User: The target is ferritin from Bacillota.

Target sequence: MLSDKLVQALNKQMNFEFFSAHYYIAIAAYCDSIELEGFANYFLRQAEEEQFHAMKFYKYIKDMDGRVIIAGMDTPKNEYENVQDVFEVALSHEKEVTKRIYQIMDIAQDERQYATISLLNWYVDEQVEEEAAMSNLLSKIKKLQDNNLALYELDKELALRTFTPPLNA

Starting minibinder: NAEEEAFNNAIQRMGIAEARAMRNGADQITDEEFQELVDLFRIAFPDSDPEDAERAASLLRNGDYEGFERLLDEYYEAR

This is the structural model for those sequences.
Amino acid sequence: MLSDKLVQALNKQMNFEFFSAHYYIAIAAYCDSIELEGFANYFLRQAEEEQFHAMKFYKYIKDMDGRVIIAGMDTPKNEYENVQDVFEVALSHEKEVTKRIYQIMDIAQDERQYATISLLNWYVDEQVEEEAAMSNLLSKIKKLQDNNLALYELDKELALRTFTPPLNA
Amino acid sequence: NAEEEAFNNAIQRMGIAEARAMRNGADQITDEEFQELVDLFRIAFPDSDPEDAERAASLLRNGDYEGFERLLDEYYEAR
């Protein structure tokens, strides 16, 4: 059912989603190192979402009788200039994820692989929300970075984030 | 929105059913699974001709994968 080209592209994306989880854990560790534990919590929950994104590709490849291949991953960036740099890098990463999703969409559309198109529409919608979330937080941080009290209040807000996997995804 | 989610879910599940039929044998499709395929087709294409949902499920259960894919093409392109 899946072409070799699509199986390879879907595997590559699954592994990039695993890398995204790894990437956000490194960001969380940086936030902890500068005593912003709420920001660290925010990115640990993001890492859980990226793990879910990877496992959604995993399940789909398997359900479509494709072979899942697990690859190694690069060392993520561990050092940042400040919290603004964190969110600039995070937003840039989400834009790269979006770009890669659309590259697979092009393949699926050329092949008329409707099941894969439908899978990828879920990711496209997710990426709209992911980019908006990072962009909105970046905007807030730019306005409040010189105000330590406001930054600390944002940290408290981000400490409340939770992750609950979707039941029907 | 809810309608787009239902459409995408139905399309994805029909594709998985086709992949399963190719792997396990189309003759393994049960009457319950046949009715699920009929229902999924109607969810994806609510304005479809009534017999085309049953025709889609019949094409799969008969192992006519190209026929099933051509029927999907027609409805997907018209959507």

Reply: All structures and binding outcomes here come from computation, and none has been measured.

User: What does replacing binder Gln12 with Phe do? This first-helix glutamine lies against the target's Tyr60 and Leu119.

Reply: The mutant underperforms the starting design in silico by a wide margin. Phe12 adds target Ala115 and Ser118 to its contacts, but binder Asn8 and Ile11 lose their packing against Ser118. The rigid ring may crowd its neighbours out of position.

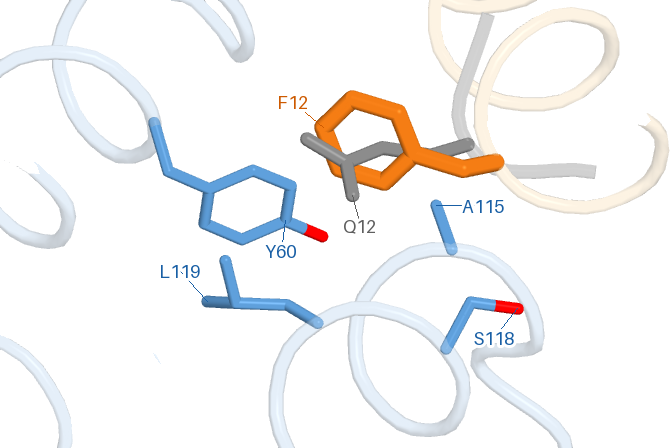
Gln12 to Phe beside Tyr60, Ala115, Ser118 and Leu119, with the old side chain gray, the new one orange and target residues blue. Throughout, dashed lines are the polar contacts of just the one model drawn; a bond that most other predictions lack is treated as absent in the text.

User: What about Asn8 to Asp? Binder Asn8 touches and hydrogen-bonds to target Ser118.

Reply: It outperforms the start in silico and becomes the current lead. Asp8 keeps both interactions, and binder Arg20 gains a salt bridge to target Asp63. The carboxylate may be a stronger hydrogen-bond acceptor for the serine.

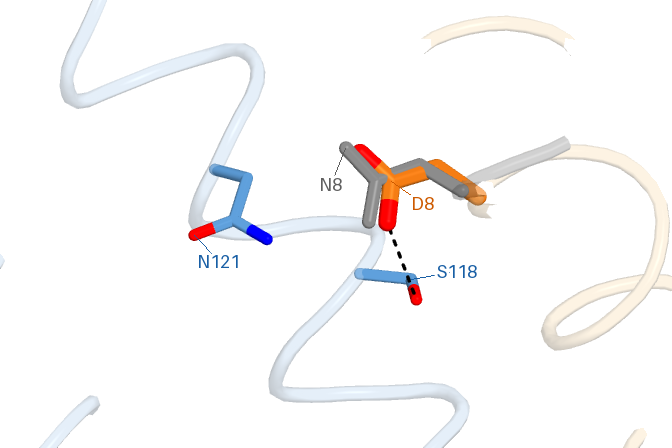
Asn8 to Asp, with target Ser118 and Asn121.

User: And Gln12 to Met with Tyr76 to Ala? In the current lead, Gln12 meets target Ala115, Ser118 and Leu119, while Tyr76, on the binder's fourth helix, rests on target Tyr114.

Reply: This pair heavily underperforms in silico. Met12 touches target Tyr60 and Leu119. Ala76 still reaches Tyr114, but binder Leu72 no longer does, and binder Asp73 now meets target Arg112. Losing the ring may loosen the fourth helix's fit, though this mutant cannot separate the two replacements.

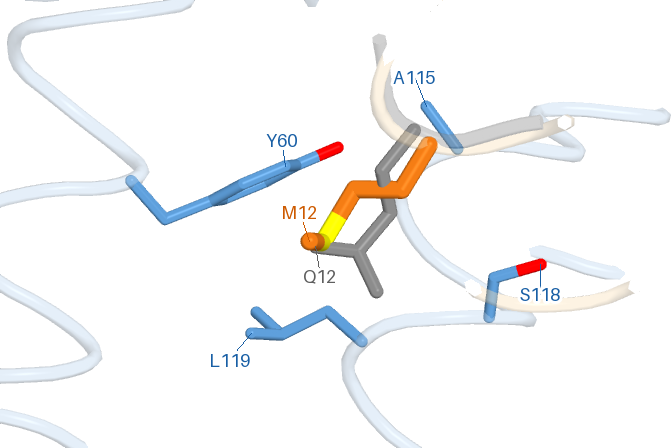
Gln12 to Met, with target Tyr60, Ala115, Ser118 and Leu119.

User: Binder Arg23, on the first helix, forms a salt bridge with Asp65 in a target loop. How does Arg23 to Asn fare?

Reply: In silico, it underperforms the current lead. Asn23 still touches Asp65 and hydrogen-bonds to it, but a neutral amide probably cannot make up for the lost charge pairing.

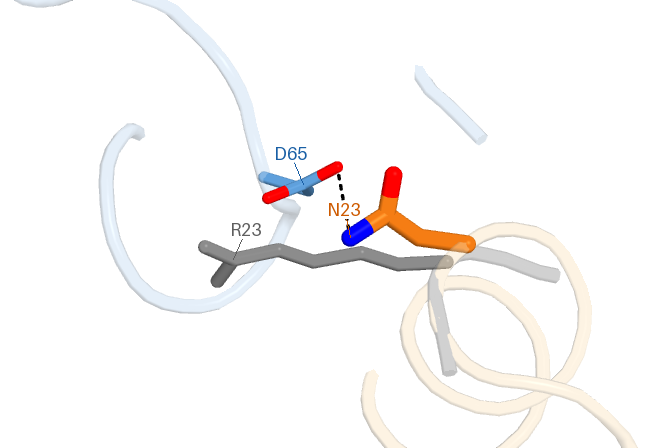
Arg23 to Asn, with target Asp65.

User: What happens with Gly15 to Trp plus Glu18 to Asp? Binder Gly15 only grazes target Met64 and Ala115, and Glu18 brushes target Met1.

Reply: The mutant severely underperforms in silico, with no reliable binding arrangement predicted. Glycine may allow a close approach that tryptophan blocks, although Asp18 could also contribute.

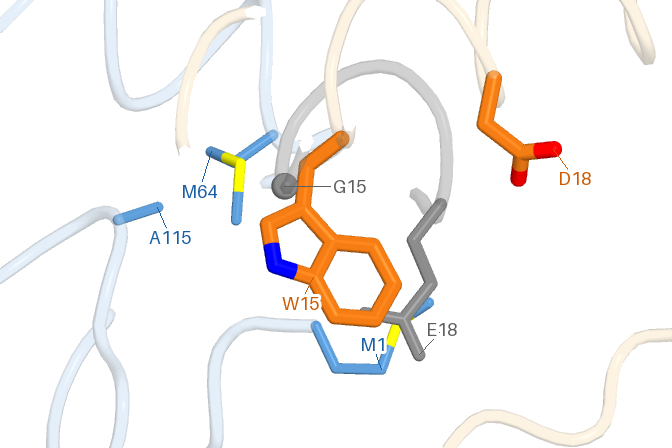
Gly15 to Trp and Glu18 to Asp, overlaid on the earlier design's pose, with target Met1, Met64 and Ala115.

User: Take Asn9 to Asp with Arg23 to Lys. Binder Asn9 has no consistent target contact, and Arg23 pairs with target Asp65.

Reply: Together they outperform the current lead in silico, so both are carried forward. Lys23 preserves the packing and salt bridge with Asp65, while Asp9 still has no regular partner. The contacts don't explain the gain, and neither replacement can take sole credit.

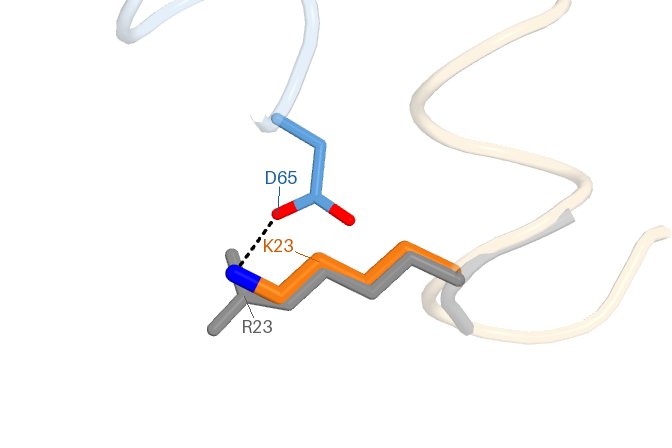
Arg23 to Lys, with target Asp65.

User: What does Tyr76 to Ala do alone, where the binder's ring sits against target Tyr114?

Reply: It underperforms in silico by a large margin. Ala76 stays in contact, but a methyl group covers much less of Tyr114 than a ring does. This replacement could therefore be enough to explain the earlier result with Met12.

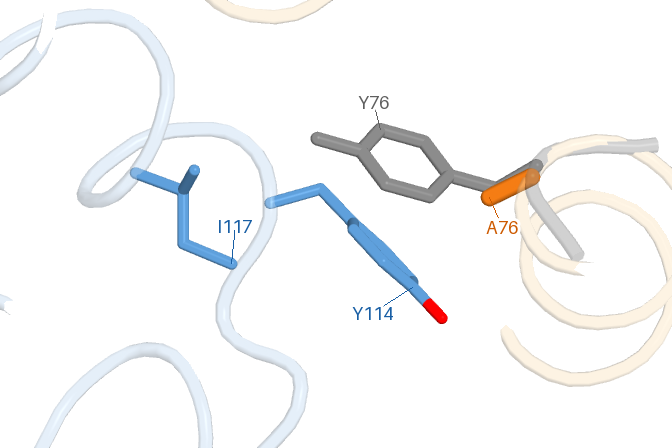
Tyr76 to Ala, with target Tyr114 and Ile117.

User: How about Ile11 to Met? Binder Ile11 nestles against target Tyr114 and Ser118.

Reply: It roughly matches the current lead in silico and is not kept. Met11 holds on to Tyr114 but loses Ser118, suggesting that hydrophobic contact with the tyrosine matters more here.

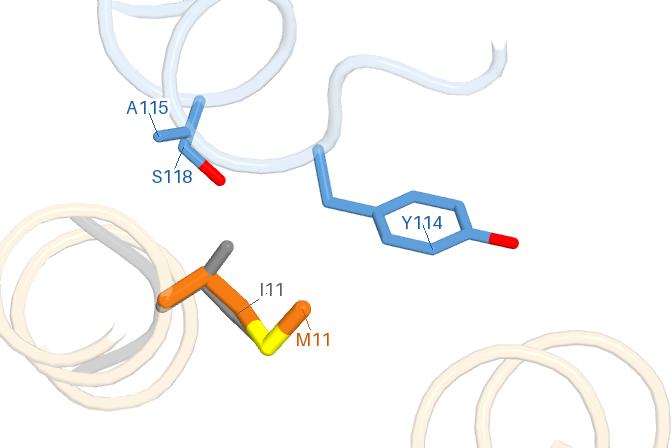
Ile11 to Met, with target Tyr114, Ala115 and Ser118.

User: And Asp39 to Asn, on the binder's second helix, where the aspartate has no lasting contact with the target?

Reply: Performance in silico is essentially unchanged, so Asp39 stays. Asn39 also lies off the interface, where the charge seems to matter little.

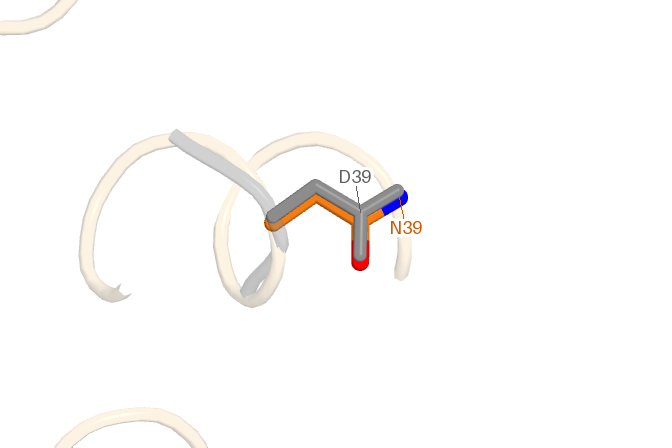
Asp39 to Asn, with no target residue near enough to draw.

User: Binder Lys23 makes the salt bridge to target Asp65. What follows from Lys23 to Thr?

Reply: The mutant drastically underperforms in silico, and its position on the target becomes uncertain. Threonine lacks both the charge and the reach of lysine or arginine. Its branching also suits helices poorly, which may add to the cost.

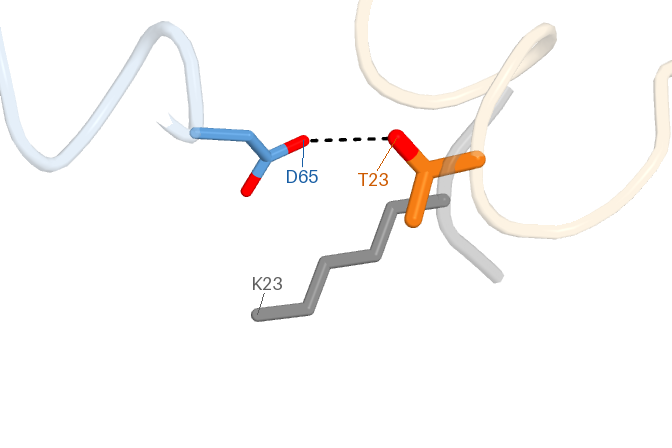
Lys23 to Thr, with target Asp65.

User: What about Ile16 to Tyr? This first-helix isoleucine leans on target Asp63 and Met64.

Reply: In silico, it underperforms the current lead by a long way. Tyr16 keeps those contacts and reaches target Tyr60, but the binder loses Arg20's salt bridge to Asp63 and a hydrogen bond from Asp8 to target Asn121. The larger ring probably shifts the helix.

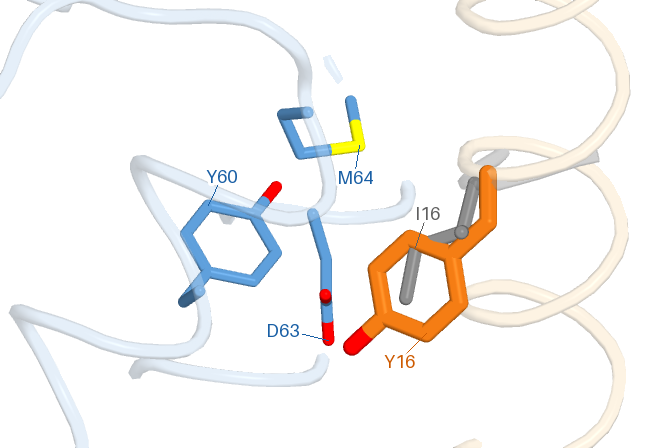
Ile16 to Tyr, with target Tyr60, Asp63 and Met64.

User: Binder Ala19 also sits against target Met64. How does Ala19 to His do?

Reply: It sharply underperforms in silico, and no dependable complex is predicted. A space that suits a methyl group is probably too tight for a polar ring.

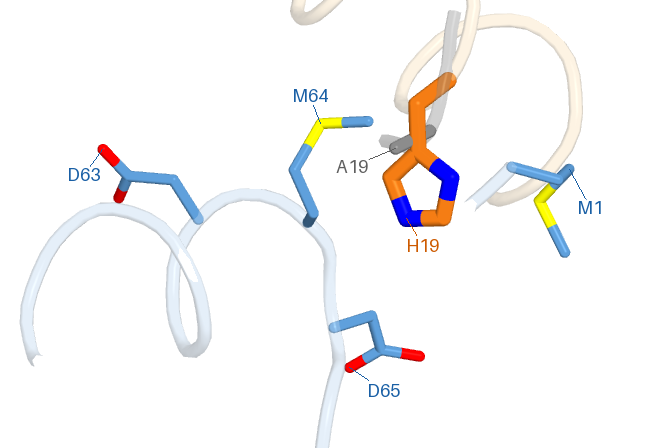
Ala19 to His, with target Met1, Asp63, Met64 and Asp65.

User: What about Gln12 to Ile, where the binder's glutamine contacts target Ala115, Ser118 and Leu119?

Reply: This mutant outperforms the current lead in silico and takes its place. Ile12 keeps those contacts and adds target Tyr60. Phe12 reached the same residues, so shape is the likely difference: compact isoleucine can fill this largely nonpolar patch without displacing its neighbours.

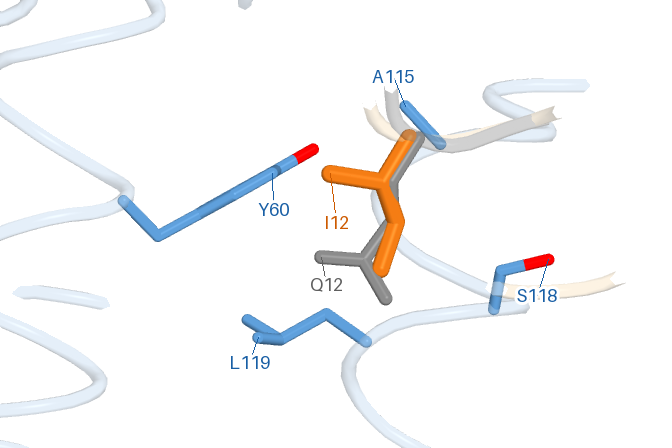
Gln12 to Ile, with target Tyr60, Ala115, Ser118 and Leu119.

User: Consider Asp73 to Tyr with Tyr76 to Phe. Both binder residues touch target Tyr114, and Asp73 hydrogen-bonds to it.

Reply: The combination underperforms in silico. Both rings contact Tyr114, but Tyr73 touches and hydrogen-bonds to target Arg112, and the bond to Tyr114 is gone. Binder Leu72 loses Tyr114, binder Ile12 loses target Ala115, and binder Glu4 comes near the like-charged target Asp125. The fit seems to shift, and either replacement could be responsible.

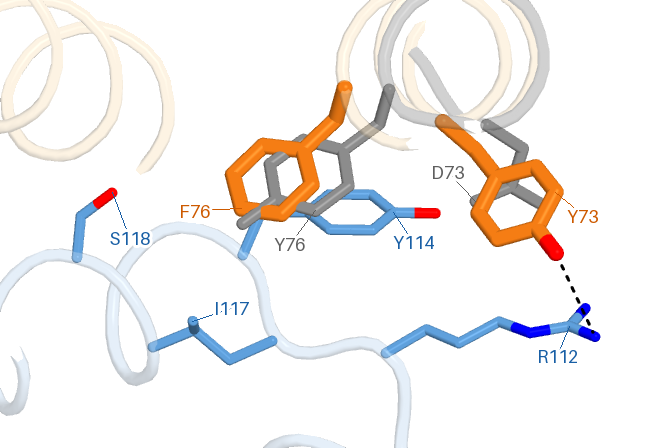
Asp73 to Tyr and Tyr76 to Phe, with target Arg112, Tyr114, Ile117 and Ser118.

User: And Ile12 to Tyr with Ile16 to Gln? Binder Ile12 fits among target Tyr60, Ala115, Ser118 and Leu119, and Ile16 meets target Asp63 and Met64.

Reply: The pair greatly underperforms in silico, leaving no trustworthy pose. Tyr12 may crowd the site as Phe12 appeared to, and Gln16 puts a polar group beside Met64, but their effects cannot be separated.

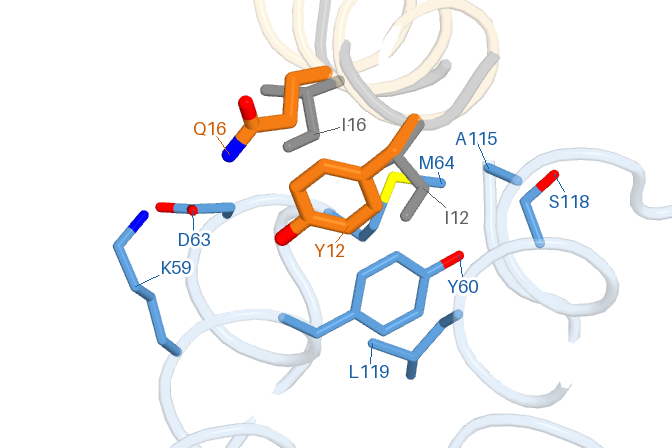
Ile12 to Tyr and Ile16 to Gln, overlaid on the earlier design's pose, with target Lys59, Tyr60, Asp63, Met64, Ala115, Ser118 and Leu119.

User: Ala56, on the binder's third helix, makes no persistent target contact. What does Ala56 to Met do?

Reply: It performs about level with the current lead in silico and is not adopted. Met56 finds no target partner either, so the extra bulk apparently adds nothing.

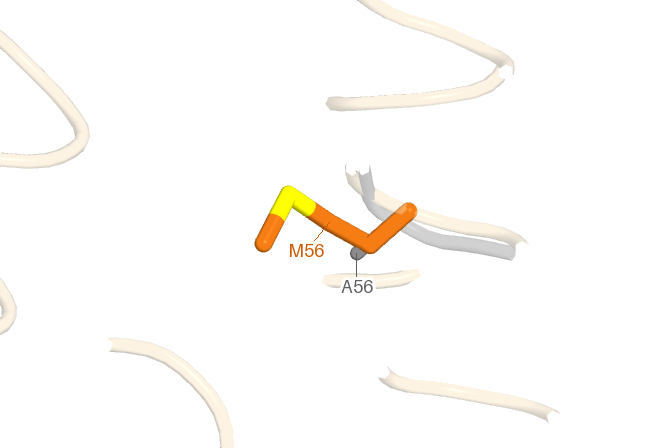
Ala56 to Met, with no target residue close enough to show.

User: How does Met22 to Gln fare? Binder Met22 lies against target Met1.

Reply: The two designs are about even in silico, so Met22 remains. Gln22 still touches Met1 and adds a hydrogen bond to its backbone, perhaps offsetting some lost hydrophobic contact.

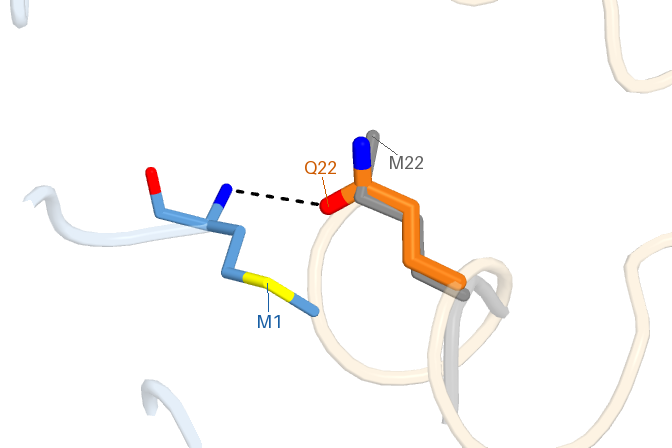
Met22 to Gln, with target Met1.

User: Which design comes out best, and what does this target want from a binder?

Reply: The best carries Asn8 to Asp, Asn9 to Asp, Gln12 to Ile and Arg23 to Lys. It far outperforms the start in silico, with a confidently predicted interface.

Final sequence: NAEEEAFDDAIIRMGIAEARAMKNGADQITDEEFQELVDLFRIAFPDSDPEDAERAASLLRNGDYEGFERLLDEYYEAR

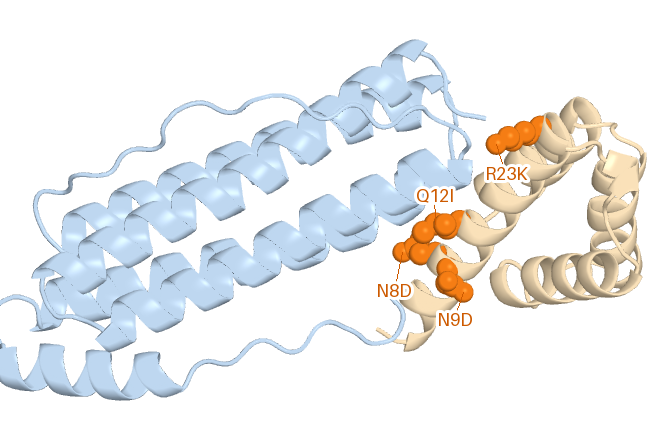
The final complex, with the target pale blue, the binder pale orange and side chains that differ from the start as orange spheres.

The predictions favor a close-fitting nonpolar face on the binder's first helix. Ile12 fills the patch formed by target Tyr60, Ala115, Ser118 and Leu119, while Ile16 and the small Ala19 cover target Met64. Position 15 is probably best left small too.

Target Tyr114 is the other anchor, surrounded by binder Ile11, Leu72, Asp73 and Tyr76. The predictions favor keeping a ring at 76 and probably the hydrogen bond from Asp73, while position 11 accepts isoleucine or methionine.

Around this core, they favor Asp8 bonding to target Ser118 and a long, positive side chain at 23 for target Asp65. Binder Arg20 and Glu77 add modelled salt bridges to target Asp63 and Arg112, respectively. Position 22 tolerates methionine or glutamine, and the replacements at 39 and 56 make little difference.

The things to avoid are rings at binder positions 12, 16 and 19, a short neutral residue at 23, and alanine at 76. Touching more of this target is not enough to improve predicted binding if neighbouring contacts are lost in the process.